# Tuning a minibinder against a tetratricopeptide repeat protein

How can a small protein cover a surface that is both greasy and charged? The site on this gammaproteobacterial tetratricopeptide repeat protein sets leucines and aromatic rings among acids, amides and a lysine. A binder must bury the nonpolar parts without leaving the polar ones short of partners.

Target sequence: MKIKPDDCEALTYKADAVLEINEPQWAANLCQQALELDPDNGHAFYQLACAYTALQQYEEALSYLSNAIAKSDSYRDEATKDDALKALRTHPSFEEMIKNTLEDL

Starting binder, 87 residues: SSLSSKKLTPEQRKKLKKYVRKKVKNLGVLSEEEQEKFIAFVIDDEEEDLKEFFLSLKNKLSEEDWAEVKELFDEADKAYVEALKKQ

Predicted starting complex, target first:
């Protein structure tokens, strides 16, 4: 069945597709476009984390993942399992970032 | 968040489709069928087989031609978003 998401969701669907074909810079561009339509879109932040992980830009990926978790804590658990973030999980700062996102009051 | 709820008017959509169709035709690397799929994926919010379409083009085209196609997709998506911002 065809679902017609809003334009922000359409951009993030494209980002998913281009990440799967190993085009992470294009995916990052799409997610930035989505954030212009909805600056609070947790999914777009999460997809940016995936794109920047693939680009081996781990500090940027961690920052975007933190933003995604701030929008929805469910991304915290998802990040521990997602194959797209495998390289990020081995980064020295990953565990510290995952622990600290909601403990900083 | 008001921008996330906006949609192109039928007139904006028609103008953007005409612009994109001209650009994708002038690129000279896609068949007519591929050009219409390109437009559908950018303007008409088609998502079925999107990955398969992109992968088929990536595998079929030279690196140079594929880079041009990617740039045009990005340009077209930016134009779509800019049209929404002008409403």
């Amino acid at each position: 069945m065809k679902i017609k998401p809003d334009d922000c969701e359409a951009l993030t669907y494209k980002a998913d597709a281009v990440l799967e074909i190993n085009e992470p810079q294009w995916a990052a561009n799409l997610c930035q476009q989505a954030l212009e339509l909805d600056p609070d879109n947790g999914h777009a932040f999460y997809q940016l984390a995936c794109a920047y992980t693939a680009l081996q830009q781990y500090e940027e990926a961690l920052s975007y993942l933190s933003n995604a978790i701030a929008k929805s804590d469910s991304y915290r658990d998802e990040a521990t399992k997602d194959d797209a973030l495998k390289a990020l999980r081995t980064h020295p700062s990953f565990e510290e970032m995952i622990k600290n996102t909601l403990e900083d009051l | 968040s008001s921008l996330s709820s906006k949609k192109l008017t039928p007139e904006q959509r028609k103008k953007l489709k005409k612009y994109v169709r001209k650009k994708v035709k002038n690129l000279g690397v896609l068949s007519e069928e591929e050009q219409e799929k390109f437009i559908a994926f950018v303007i008409d919010d088609e998502e079925e087989d999107l990955k398969e379409f992109f992968l088929s083009l990536k595998n079929k085209l030279s690196e140079e031609d594929w880079a041009e196609v990617k740039e045009l997709f990005d340009e077209a998506d930016k134009a779509y978003v800019e049209a929404l911002k002008k409403q």

All structures and binding effects here are model predictions, and experiments might disagree. Each round swaps binder residues in the baseline, the best design so far.

## Round 1: F41N + D74E + D77K + Y80F

Incorporating these swaps is predicted to reduce affinity sharply. No reliable complex emerges, so new contacts are unknown. D77K puts a positive charge where aspartate paired with target K14, and Y80F removes a hydroxyl that could bond to target D7. Either might hurt.

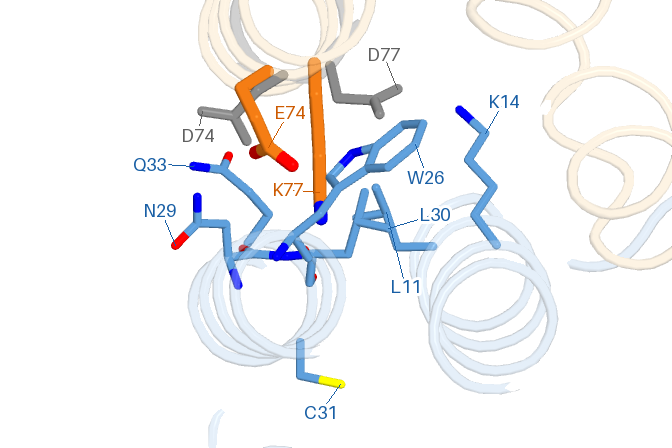
D77K and D74E, overlaid on the earlier pose near target K14, N29 and Q33, with old side chains gray, new ones orange and target residues blue. Here and below, any dashes link polar atoms that lie close in one sampled model; the discussion ignores those that don't recur across predictions.

## Round 2: K7N + D45L + F54I + K85N

For this variant, predicted binding deteriorates greatly. L45 gains contact with target D7 and A10, but I54 trades target V18 for I21, and N85 loses the salt bridge to target E36. The binder's N-terminal loop also releases target L37, so several losses could contribute.

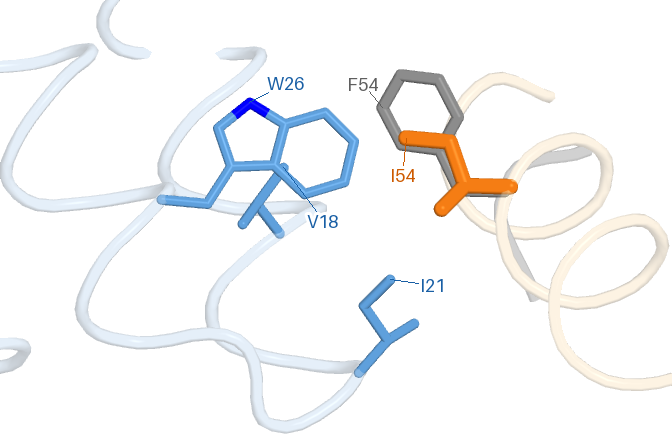
F54I beside target V18, I21 and W26.

## Round 3: L55F + F73M + D77E + K85E

Next to the baseline, this variant is expected to bind far worse. F55, M73 and E77 keep their predecessors' partners. E85, however, turns a salt bridge with target E36 into a meeting of negative charges, a plausible culprit.

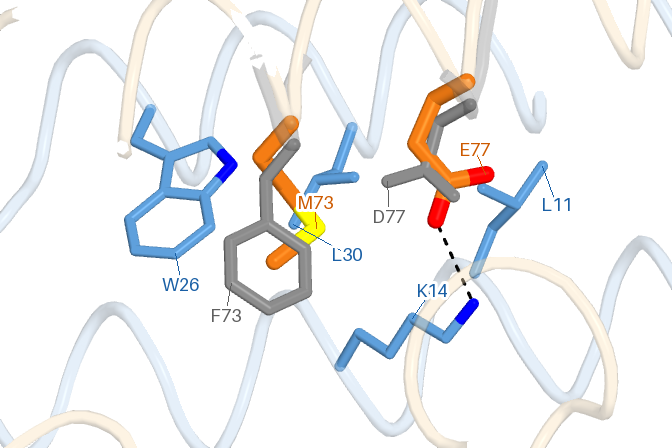
D77E and F73M near target L11, K14, W26 and L30.

## Round 4: S4L + D74A

If the binder undergoes these swaps, its modelled complex forms less readily. S4 had made a backbone hydrogen bond to target L37, while D74 only grazed target N29. Neither replacement holds a lasting contact, and binder Y80 loses target D7, suggesting that this end of the interface loosens.

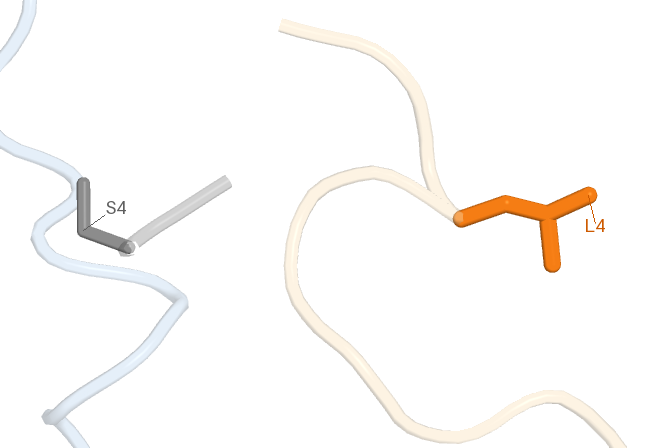
S4L, with the old binder overlaid on the new pose and no target residue close enough to draw.

## Round 5: K6R

Incorporating K6R is predicted to leave affinity essentially unaltered. Both side chains are positive and merely brush target D7, so little changes chemically. The baseline keeps K6.

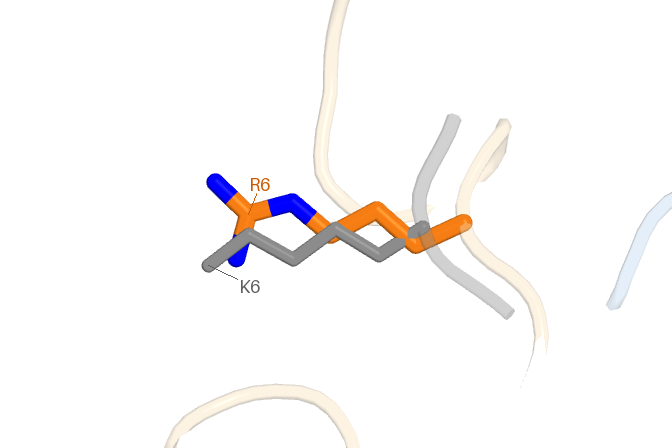
K6R, with no target residue close enough to draw.

## Round 6: E46Y + F54Q + D77V + L84H

For this variant, computed binding deteriorates severely, and no trustworthy pose remains. F54 had rested against target V18 and W26, and L84 against target D7 and L37. More polar replacements may suit those nonpolar contacts poorly, though the effects cannot be separated.

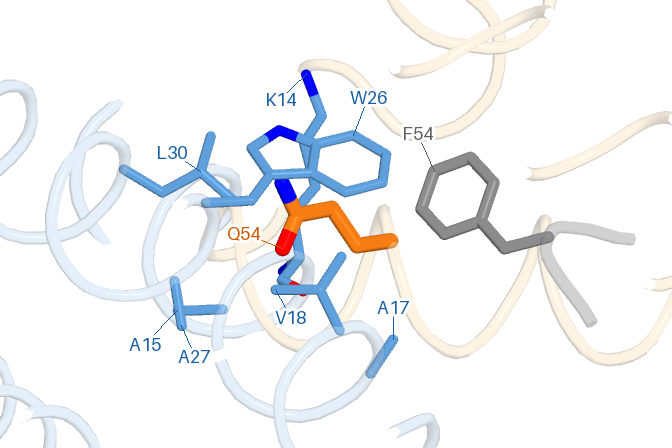
F54Q, overlaid on the earlier pose near target V18, W26 and L30.

## Round 7: L55W + K78H

Next to the baseline, this variant is predicted to bind worse. W55 still meets target I21, and H78 exchanges side contact with target Q33 for a backbone hydrogen bond. Binder K51 loses target I21, perhaps crowded by the tryptophan, but the contacts offer no clear explanation.

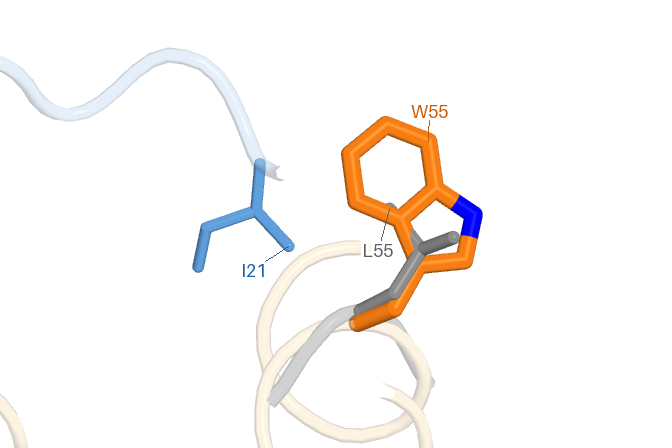
L55W beside target I21.

## Round 8: F54D + L84N

With these swaps, the complex is expected to form much less readily. Its placement is too uncertain to read. Both changes replace hydrophobic side chains with short polar ones, which probably pay to shed water beside target W26 and L37 and gain little in return.

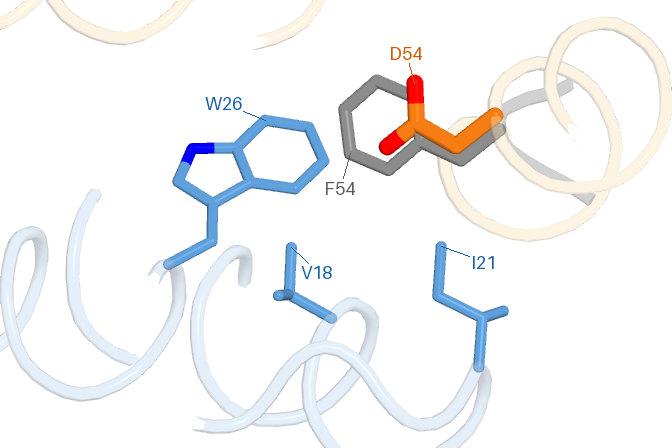
F54D near target V18, I21 and W26.

## Round 9: D49E + L55R + D74A + D77A

Incorporating this set greatly reduces predicted affinity, leaving no dependable pose. A77 cannot retain the salt bridge to target K14, and R55 brings charge beside target I21, but neither can be singled out. The starting design remains the baseline.

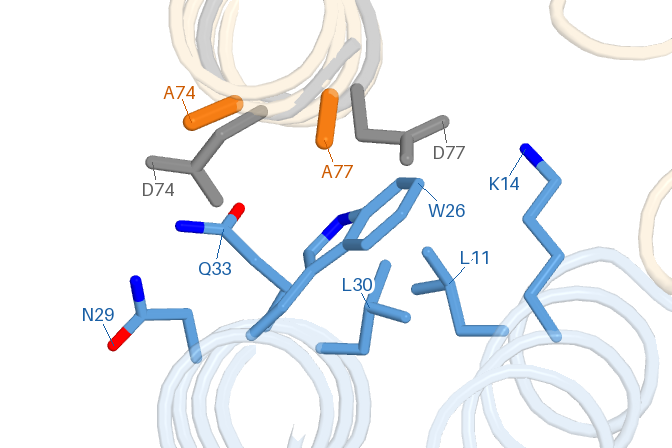
D77A and D74A, overlaid on the earlier pose near target K14, N29 and Q33.

## Round 10: D77G

For the D77G variant, predicted binding improves. Glycine gives up contact with target L11 and the salt bridge to target K14, and only skims target Q33. Yet K14 now pairs with binder D45 and lies against binder F73, while binder K58 gains a hydrogen bond to the target's N22 backbone.

Removing the side chain may let the surfaces settle differently. The old salt bridge is evidently dispensable, so its loss alone is unlikely to explain the earlier setbacks. G77 enters the baseline.

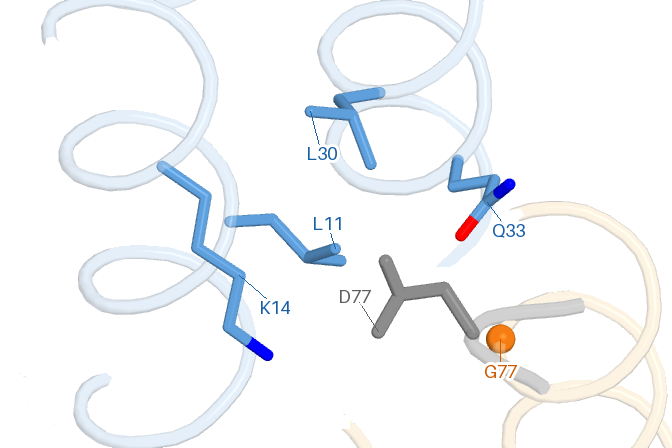
D77G near target L11, K14, L30 and Q33.

## Round 11: S5N + K7R + D74K + K78R

Next to the new baseline, this variant is computed to bind far worse. R7 bonds to the target backbone at K4 and P5, and R78 pairs with target E36. However, K74 drops the hydrogen bonds that D74 now makes to target W26 and N29, and binder F73 loses target L30. These losses may outweigh the gains.

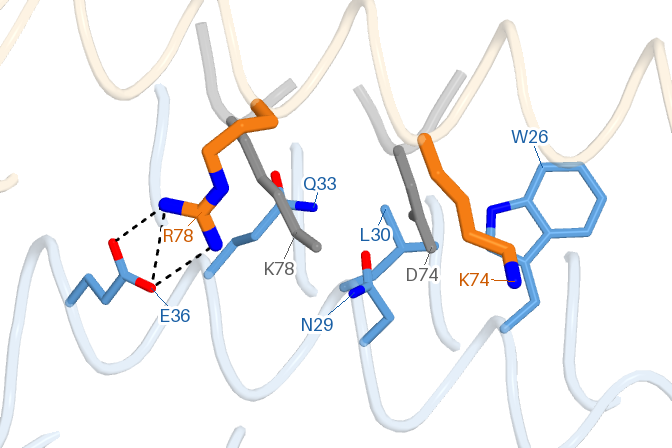
D74K and K78R near target W26, N29, Q33 and E36.

## Round 12: W66F + G77S

If the binder undergoes these swaps, its modelled complex forms more readily. F66 still touches target E23, but gives up tryptophan's hydrogen bond there and its contacts with target I21 and W26. S77 bonds to target Q33, as does binder D74, which releases target W26. The bonding around Q33 may drive the gain, though neither swap is tested alone. Both join the baseline.

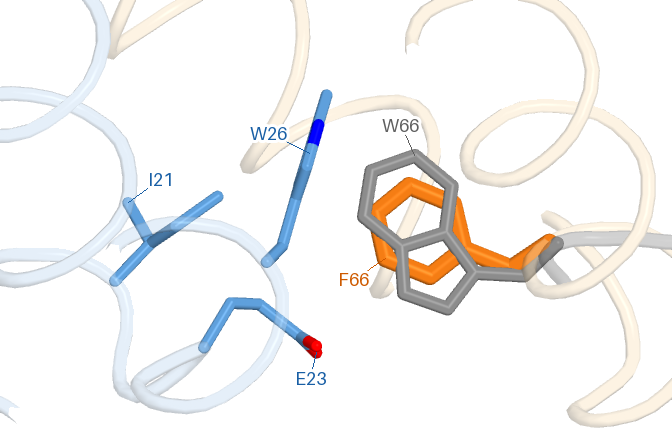
W66F near target I21, E23 and W26.

## Round 13: K7R + F54R

Incorporating this pair is predicted to reduce affinity steeply. R7 stays at the fringe, while R54 leaves target W26 for A17 and I21. Binder F73 also loses target K14. As with the other replacements at 54, losing the aromatic ring is a likely cost.

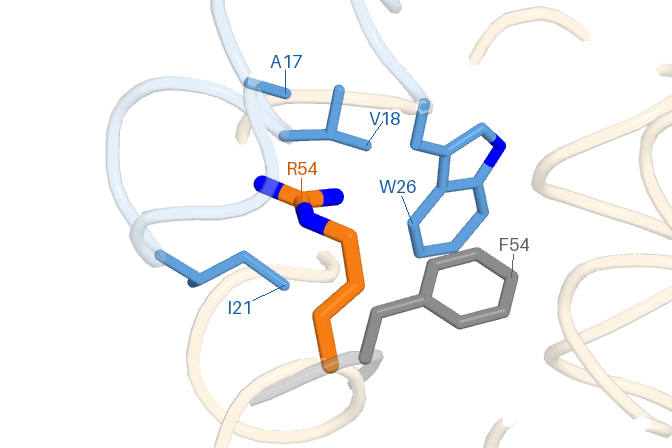
F54R near target A17, V18, I21 and W26.

## Round 14: F66Y + D74L

For this variant, expected binding deteriorates markedly. Y66 adds a hydrogen bond to target E23, and L74 spreads across target W26, N29 and L30, though only its backbone can bond to Q33. Binder K58 loses its bonds to the target's I21 and N22 backbone. The added bulk may shift the binder out of position.

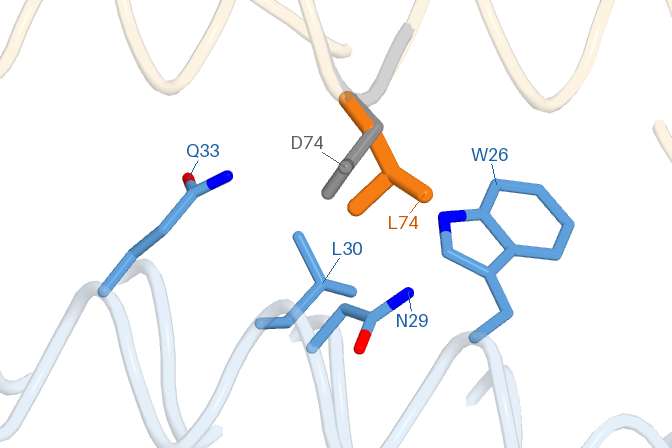
D74L near target W26, N29, L30 and Q33.

## Round 15: K6R + D45N + E47L + K78Q

Next to the baseline, this variant is predicted to bind better. D45 had paired with target K14 but sat near the like-charged target D7, whereas neutral N45 hydrogen-bonds to both. L47 loses a backbone bond to target Y13 but nestles against P5, Y13 and K14. Q78 keeps target Q33 and adds a hydrogen bond to E36.

R6 remains peripheral and made no difference alone, so the other three swaps probably supply the gain. All four are carried forward.

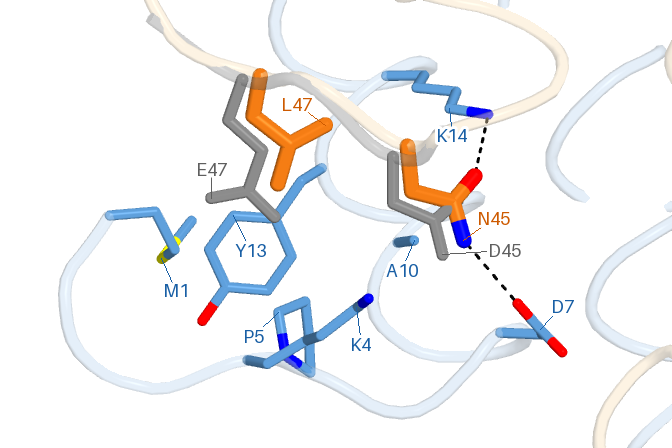
D45N and E47L near target P5, D7, A10, Y13 and K14.

## Round 16: L55R

With L55R, the complex is expected to form about as readily. Arginine still meets target I21, presumably through its hydrocarbon stem, which suggests that this swap was not the main problem in round 9. The baseline keeps L55.

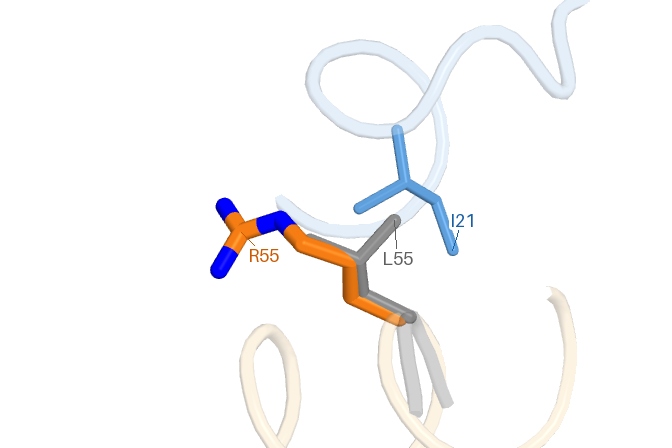
L55R beside target I21.

## Round 17: S2K + L50Q + E82F + L84F

Incorporating these swaps lowers predicted affinity substantially. Q50 keeps target K14, and F82 removes a repulsion with target E36 without finding a partner. F84 retains target L37 but loses D7. Binder positions 2, 3 and 4 all lose their hydrogen bonds to the target's L37 backbone, a likely cost.

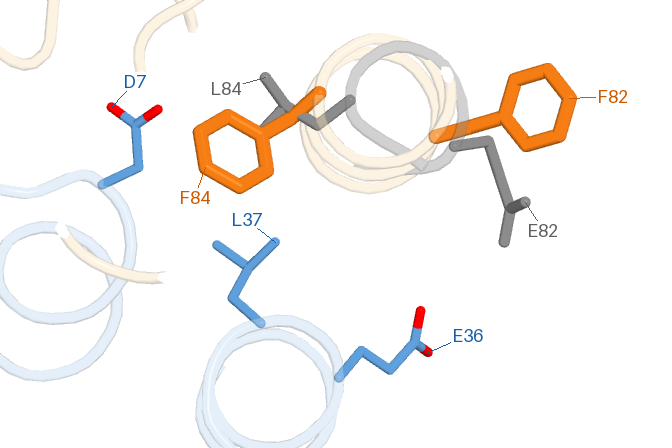
L84F and E82F near target D7, E36 and L37.

## What this target wants from a binder

The best design comes from round 15. It differs from the start by K6R + D45N + E47L + W66F + D77S + K78Q and is predicted to bind far better, with a confidently modelled interface.

Final binder: SSLSSRKLTPEQRKKLKKYVRKKVKNLGVLSEEEQEKFIAFVIDNELEDLKEFFLSLKNKLSEEDFAEVKELFDEASQAYVEALKKQ

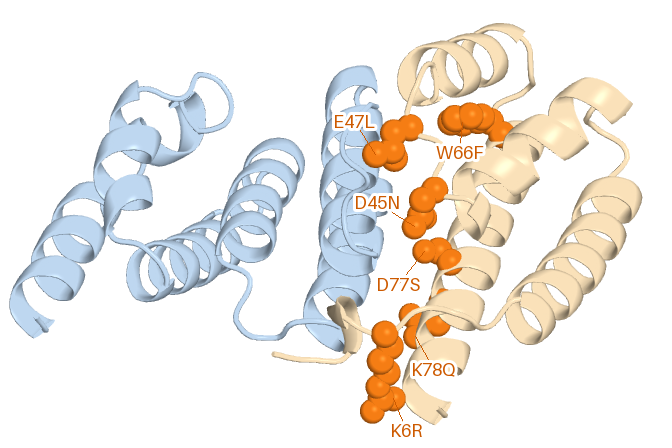
The final complex, with the target pale blue, the binder pale orange and side chains that differ from the start as orange spheres.

The predictions favor hydrophobic cover at the center: binder F54 and F73 against target W26, with L47 and L50 along target K14. At one end, binder V81 and L84 cover target L37, whose backbone bonds to binder residues 2 to 4.

Around these patches, they favor matched polar groups. Binder K51, K58, K70 and K85 pair with target E20, E23 and E36, while neutral N45, Q78 and Y80 supply hydrogen bonds near target D7 and E36. Position 77 does best with glycine or serine, and position 74 with aspartate, beside target N29 and Q33. Phenylalanine serves at 66, and positions 6 and 55 tolerate arginine.

The predictions disfavor replacing F54, D74 or L84, putting an acid at 85, and loosening the N-terminal loop. These warnings all rest on combined swaps, so they are less certain than the lesson of D77G: giving up a salt bridge can improve predicted binding when neighboring contacts rearrange.